The target is the head-tail connector protein from Thauera, possibly a single domain of it: MSPSLTDLKAFLRVTHDDDDALLTRLMGSALREALAWMDDARLPAVPGPAVEVDLPEDVVQGAFLLVQADYDGDPAKREGYRKAACSLLRPYSKVL

The starting binder is a nanobody, numbered sequentially along its chain: QVQLVESGGGSVQPGESLRLSCQASGRTLQVAYMAWYRQAPGKQRELVARITSSGGTRYGDSAWGRFTISRDNTRNTVYLQMTSLNVEDTAVYYCNGLYVEDDEYFTVYQYWGRGTQVTVSS

Predicted complex (target, then binder):
Amino acid sequence: MSPSLTDLKAFLRVTHDDDDALLTRLMGSALREALAWMDDARLPAVPGPAVEVDLPEDVVQGAFLLVQADYDGDPAKREGYRKAACSLLRPYSKVL
Amino acid sequence: QVQLVESGGGSVQPGESLRLSCQASGRTLQVAYMAWYRQAPGKQRELVARITSSGGTRYGDSAWGRFTISRDNTRNTVYLQMTSLNVEDTAVYYCNGLYVEDDEYFTVYQYWGRGTQVTVSS
Repeated sequence: MSPSLTDLKAFLRVTHDDDDALLTRLMGSALREALAWMDDARLPAVPGPAVEVDLPEDVVQGAFLLVQADYDGDPAKREGYRKAACSLLRPYSKVL
Repeated sequence: QVQLVESGGGSVQPGESLRLSCQASGRTLQVAYMAWYRQAPGKQRELVARITSSGGTRYGDSAWGRFTISRDNTRNTVYLQMTSLNVEDTAVYYCNGLYVEDDEYFTVYQYWGRGTQVTVSS
């Protein structure tokens, strides 16, 4: 499943469009960080044309929490959001 | 579309070195990571090394201590420096990349190269 900006805004409870450019940048960065947790065992292993990756919902949720950590702006909450994201992402990594 | 093209394979003797290159071309997407895999005849494809967009690296068990992955962001190229090669390293080496579109849909794509043959024989 591919997350959308609309899905991210719903998770964050953002109802305006003023931050769409910022949220797009944060989500791209968060998703790249989340994907670095995933080992190749969860991905197709054959050579071939481009394959769209169907992301597990937990990986998408983990990326959303990473965005929330940076978007919220409260340093005291940031570590908590990041820990929650890592908990969702850890099962996708062979390096536990 | 992104295309990954491997080069640098060939035949060498045990103990020698090779450097593989993987160049990404075509439409540029934001990379999450790039990796080298290998597959010997009759065996499963295995991770050799991977490098993330932030420079973090991970190595498969067979590559530890002998191979180094690196990335040249200005050329969209990933390298695999292989040293102390032995017969068990004989395989087709494949480049892999995981890319994210930075638009409102954040589509994730996986790309594979066609592979480059490495043969180690005395």

Every structure and outcome here is a computational prediction, not a measurement.

Is predicted binding gained or reduced with Y33V, L98Y and V108Y together? Greatly reduced. In the starting binder, Tyr33 of CDR1 only grazes the target, while in CDR3 Leu98 rests on target Leu35 and Leu43, and Val108 sits among target Leu31, Leu35, Val53 and Leu55. Tyrosines may be too bulky for this hydrophobic patch, but the variant cannot be placed reliably and no single mutation can be blamed. The starting design remains the parent, the best so far, on which each trial builds.

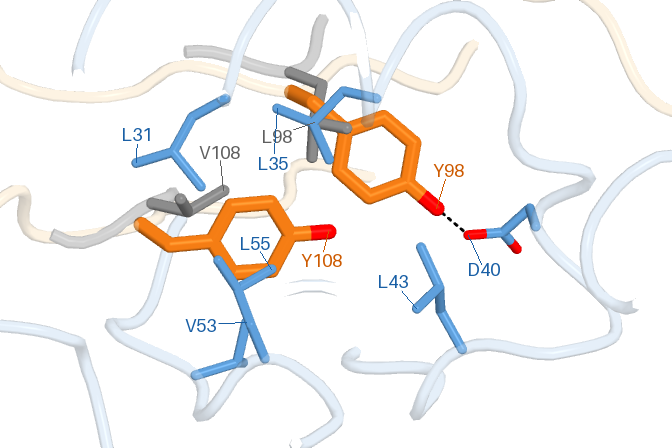
V108Y and L98Y near target Leu35, Leu43 and Val53, with old side chains gray, new ones orange and target residues blue. Here and below, any dashes link polar atoms that lie close in one sampled model; the text counts only contacts that most of the models share.

Do D102Y and V108L leave the binder's affinity intact? No, predicted affinity drops. In CDR3, Tyr102 leans on target Thr24, which the aspartate hardly reaches. Leu108 keeps the backbone hydrogen bond to target Val53 but loses target Leu31, and binder Glu104 loses its backbone bond to target Leu5. The longer leucine may shift the loop, though the tyrosine could also be responsible.

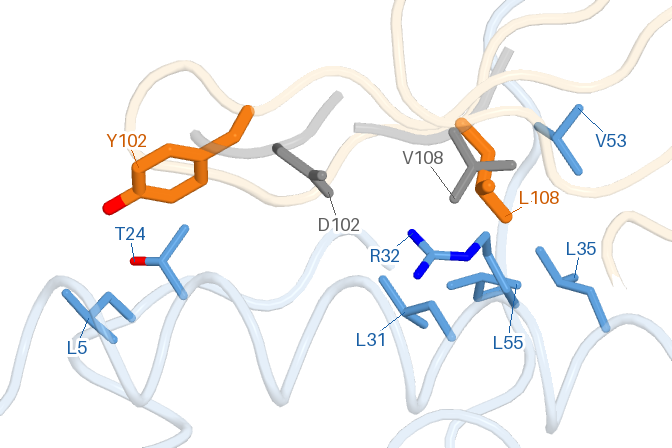
V108L and D102Y with target Thr24, Leu31, Leu35 and Val53.

How do V31P and D102E alter the way the binder recognises the target? Predicted recognition improves. Pro31 in CDR1, like the valine, only brushes target Arg32. Glu102, a carbon longer than aspartate, lies against target Gly28 and forms a salt bridge with Arg32 on the same helix. That charge pair is a plausible cause, although proline may also help by stiffening CDR1. Both mutations enter the parent.

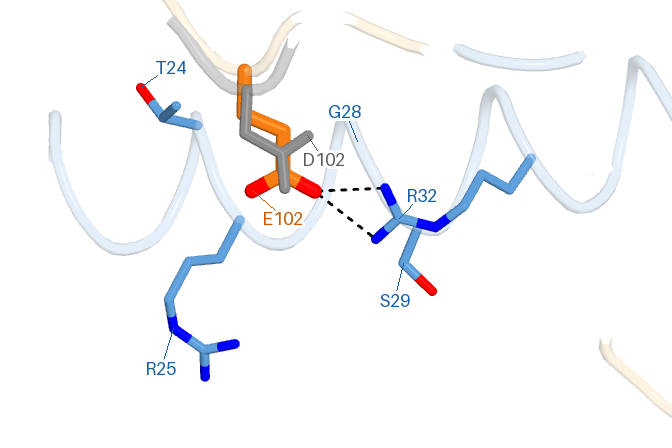
D102E beside target Gly28 and Arg32.

Would Q30S make this binder worse or better at binding? Neither, according to the prediction. In this parent, Gln30 of CDR1 is only marginally in touch with target Arg32, and so is the shorter serine, so there seems to be little to lose. The parent keeps Gln30.

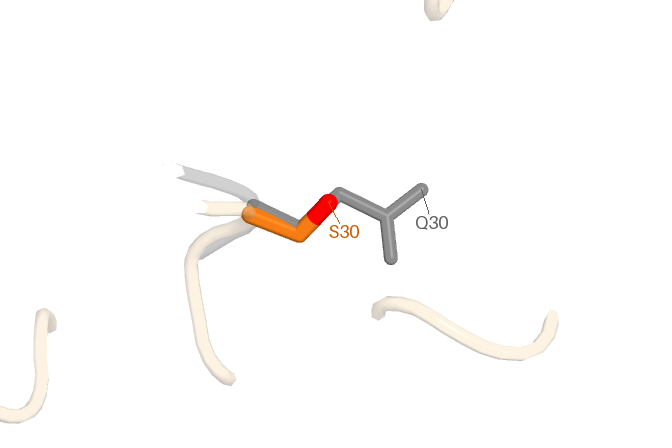
Q30S, with no target residue near enough to draw.

What consequence does Y109F have for binding? Essentially none is predicted. Either ring at this CDR3 position lies against target Glu52, suggesting that the hydroxyl is dispensable. A backbone hydrogen bond appears between binder Phe106 and target Pro3 without evident benefit, and the mutation is not kept.

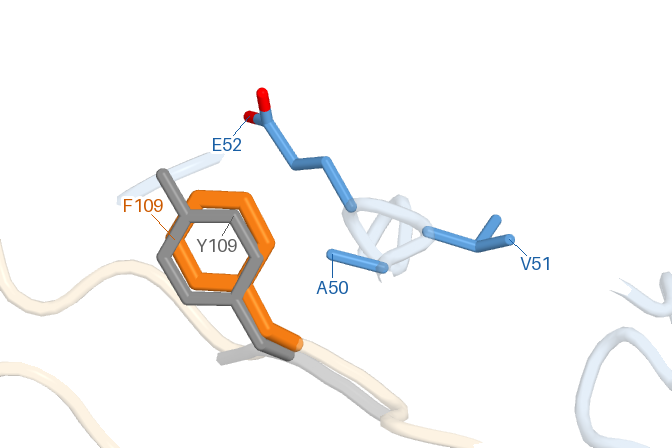
Y109F alongside target Ala50, Val51 and Glu52.

Which is expected to bind more tightly, the V108F variant or the parent? The parent, by a wide margin. Phenylalanine touches target Leu31 as well as Leu35, Val53 and Leu55, but the backbone hydrogen bond to Val53 disappears. Binder Tyr37 also parts from target Asp40, and binder Tyr109 from target Glu52. The ring probably wedges the chains apart: a hydrophobic site can still have a strict size limit.

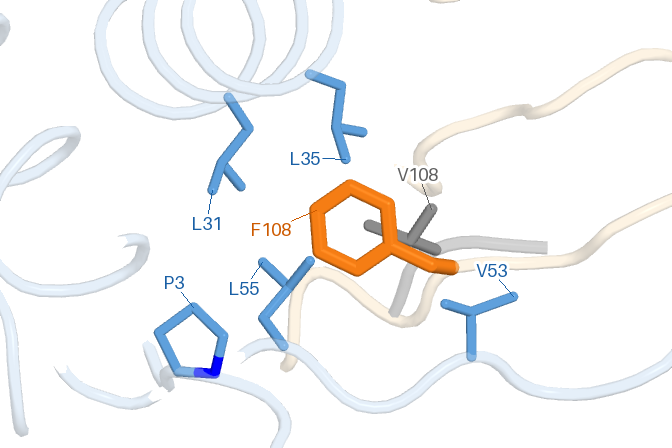
V108F among target Leu31, Leu35, Val53 and Leu55.

Is binding gained or reduced with Y105H? Neither; predicted binding is about the same. Histidine takes over the tyrosine's contact from CDR3 to target Ser4, near the start of the target chain. A smaller, more polar ring apparently serves equally well, and the parent stays as it is.

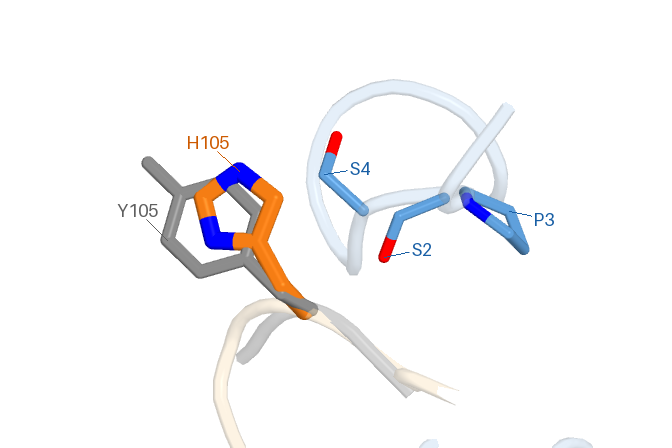
Y105H next to target Ser2, Pro3 and Ser4.

Does Y105M leave affinity intact? Yes, computed affinity holds. The flexible methionine reaches target Ser2 as well as Ser4, yet the added contact brings no clear advantage. With such different side chains performing alike, binder position 105 looks tolerant. Tyr105 stays.

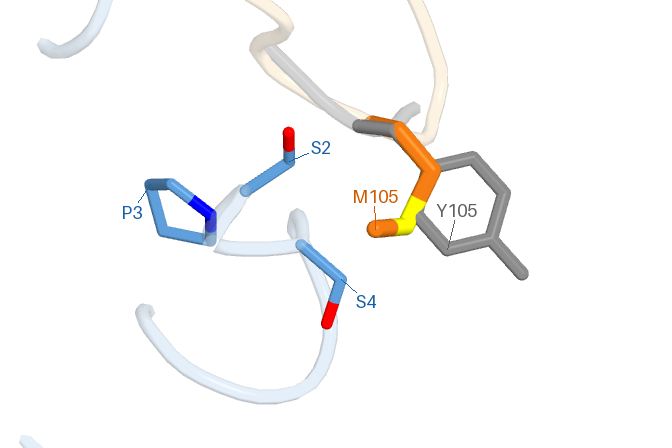
Y105M with target Ser2, Pro3 and Ser4.

How do P31Q and F106I alter recognition? It is predicted to worsen sharply. In the parent, Pro31 lies at the fringe of the interface, while Phe106 of CDR3 nestles between target Pro3, Ser4 and Leu5 on one side and Thr24, Met27 and Leu31 on the other. Isoleucine may not fill that space, and glutamine may loosen CDR1. The variant yields no trustworthy arrangement in which to check either idea.

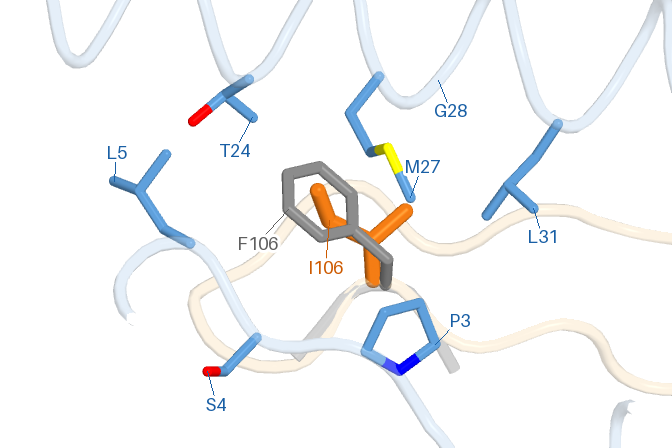
F106I amid target Pro3, Leu5, Met27 and Leu31.

Would V108P and Q110P make binding worse or better? Neither, in the modelled complex. Pro108 preserves valine's hydrophobic contacts and a backbone hydrogen bond with target Val53, consistent with a site that suits compact, nonpolar residues. Further along CDR3, Pro110, lacking an amide hydrogen, gives up the backbone bond to target Val51 but settles against target Pro44 and Val53. Gains and losses may cancel, and neither mutation is kept.

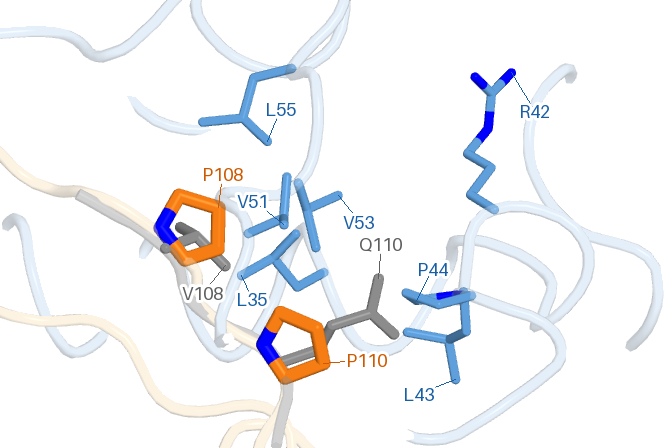
V108P and Q110P near target Leu35, Pro44, Val51 and Val53.

What do T107R, Y109F and Q110S do to binding? It is predicted to become stronger. Arg107 keeps threonine's contact with target Glu52 and adds target Ser2. Phe109 touches target Val51 as well as Glu52, and Ser110 meets target Pro44 while retaining the backbone bond to Val51. A positive charge near Glu52 may help, though no salt bridge is seen. Y109F alone is neutral, which points to the other mutations or to the combination. All three are carried forward.

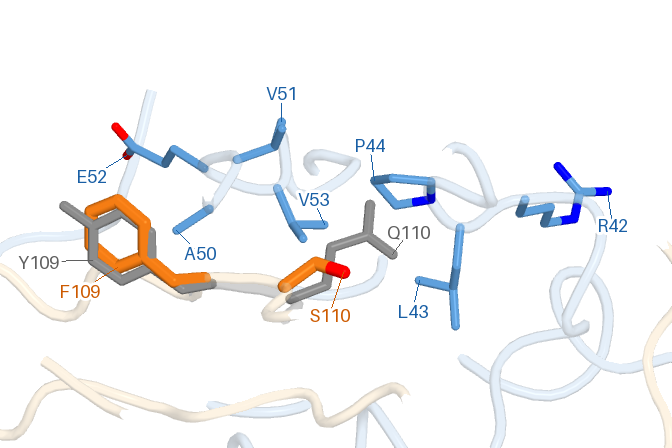
Q110S and Y109F beside target Pro44, Val51 and Glu52.

Which binds more tightly, the R58I variant or the parent? The variant is predicted to. Arg58 in CDR2 forms a salt bridge with target Asp40; isoleucine gives this up and rests against target Trp37, Lys94 and Leu96. Binder Tyr37 regains a hydrogen bond to Asp40, and binder Thr52 meets target Trp37. Nonpolar packing seems to be worth more here than the charge pair, perhaps because Asp40 finds another partner. Ile58 joins the parent.

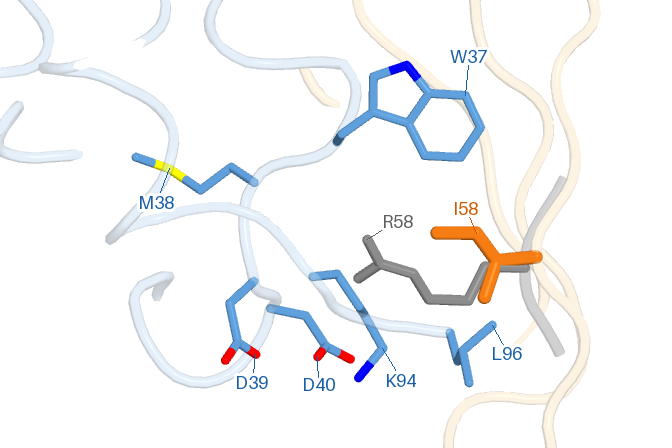
R58I with target Trp37, Asp40, Lys94 and Leu96.

Is predicted binding gained or reduced with V108T, F109Q and S110D? Reduced. The mutated residues keep their partners, so their own contacts do not explain the decline, although binder Tyr105 leaves target Ser4 and binder Phe106 loses its backbone bond to target Pro3. All three mutations add polarity, and burying threonine's hydroxyl among hydrophobic residues is one possible cost.

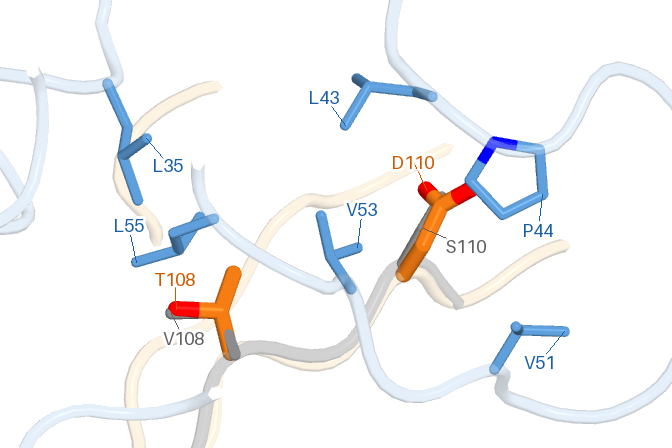
V108T and S110D near target Leu35, Val51, Val53 and Leu55.

Do E104L and F106L leave affinity intact? No, it is expected to fall. Leu104 in CDR3 maintains glutamate's backbone bond with target Leu5. Leu106, however, touches only target Met27, abandoning the rest of the phenylalanine's pocket and the backbone bond to target Pro3. The missing ring is the likelier cause, though it is not tested alone.

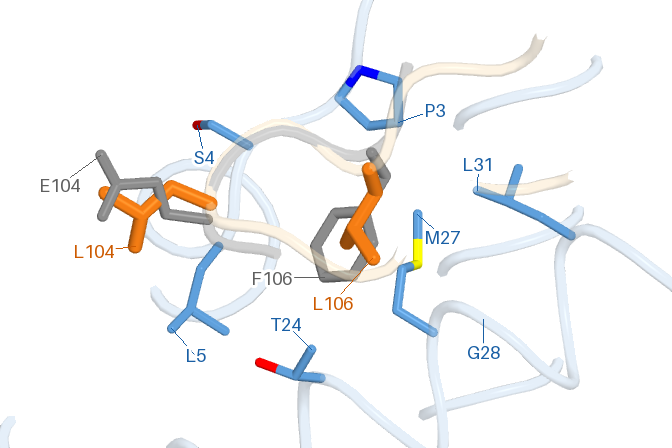
F106L and E104L with target Pro3, Leu5 and Met27.

How does P31G alter recognition of the target? Modelled recognition becomes far worse. Neither residue does more than skim target Arg32, but their CDR1 neighbours change: Gln30 loses Arg32, and Ala32 loses both Arg32 and target Leu35, while Tyr33 now meets Arg32. The effect thus appears indirect, with flexible glycine failing to hold a loop shape that proline or the original valine supports.

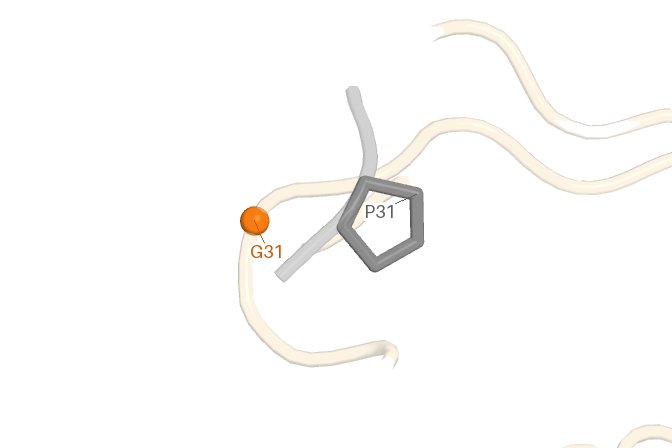
P31G, with the old binder laid onto the new pose and no target residue near enough to draw.

Would Y33N make the binder worse or better? Worse, in predicted binding. The parent's Tyr33 covers target Ala36 and Leu43. Asparagine instead forms a hydrogen bond to the backbone of target Arg32, and binder Gln30 and Ala32 again lose their contacts. The new bond apparently cannot replace a ring that both packs and helps seat CDR1.

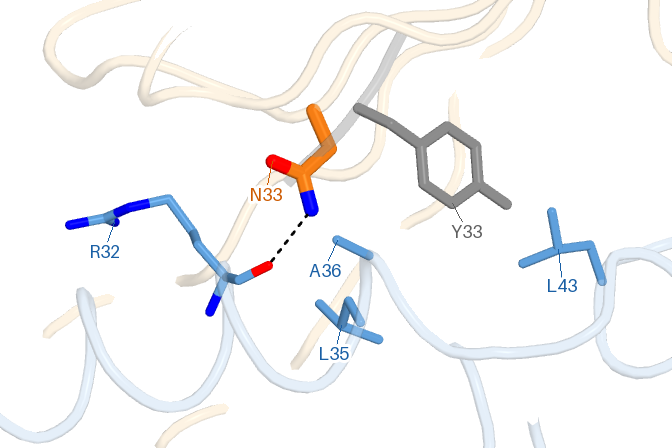
Y33N beside target Arg32, Leu35, Ala36 and Leu43.

What consequence do Q30W and F109W have for binding? Little or none is predicted. Trp30 makes less contact with target Arg32 than glutamine does in this parent, while Trp109 spreads over target Ala50 and Val51 in addition to Glu52. These changes may offset each other, or both positions may simply be permissive, as their earlier single mutations suggest. Neither is adopted.

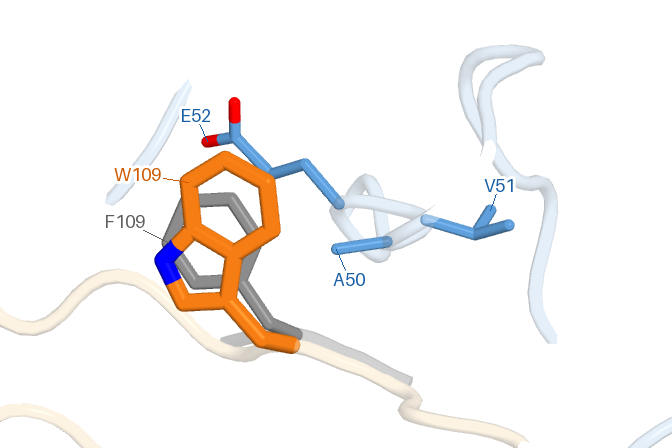
F109W along target Ala50, Val51 and Glu52.

Which is predicted to bind more tightly, the variant with L98F and E102R or the parent? The parent, by far. Arg102 replaces the salt bridge to target Arg32 with a like charge close by. Phe98 trades target Leu35 for Leu43 and Val53, and binder Thr52 and Ile58 come away from target Trp37. Repulsion is a likely contributor, but the added bulk at binder position 98 may matter too.

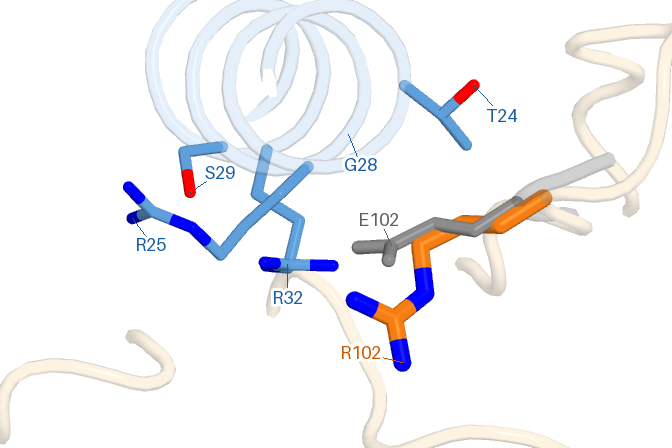
E102R near target Gly28 and Arg32.

The best design carries V31P, R58I, D102E, T107R, Y109F and Q110S, and is predicted to bind far better than the start, with a confidently modelled interface: QVQLVESGGGSVQPGESLRLSCQASGRTLQPAYMAWYRQAPGKQRELVARITSSGGTIYGDSAWGRFTISRDNTRNTVYLQMTSLNVEDTAVYYCNGLYVEEDEYFRVFSYWGRGTQVTVSS

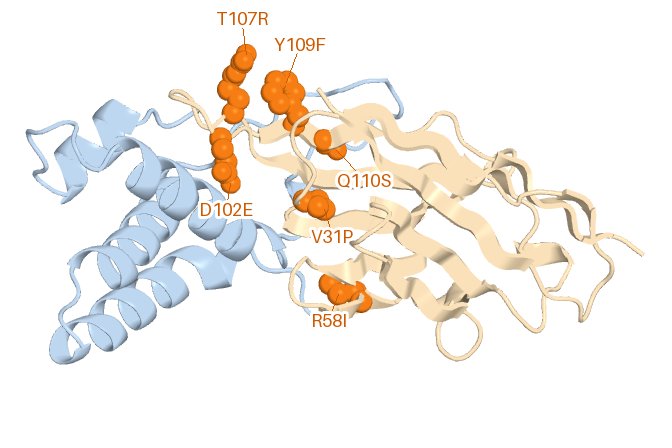
The final complex, with the target pale blue, the binder pale orange and side chains that differ from the start as orange spheres.

So what does this target want? The predictions favor a CDR3 anchored by an aromatic Phe106 in the pocket around target Leu5 and Met27, and by a compact, nonpolar residue at 108 against target Leu35, Val53 and Leu55. Backbone hydrogen bonds to target Leu5, Val51 and Val53 fasten the loop. They also favor a glutamate at binder position 102 that reaches target Arg32, a hydrophobic residue at 58 beside target Trp37, and Pro31 and Tyr33 to keep CDR1 seated. Binder Arg107, Phe109 and Ser110 help as a set, while positions 30, 105 and 109 tolerate some variety.

The predictions argue against bulk at binder position 108, glycine at 31 and replacing the ring at 33 with asparagine. Less directly, since these changes come in combinations, they discourage an aliphatic residue at 106, a positive charge at 102, an aromatic ring at 98 and added polarity across 108 to 110.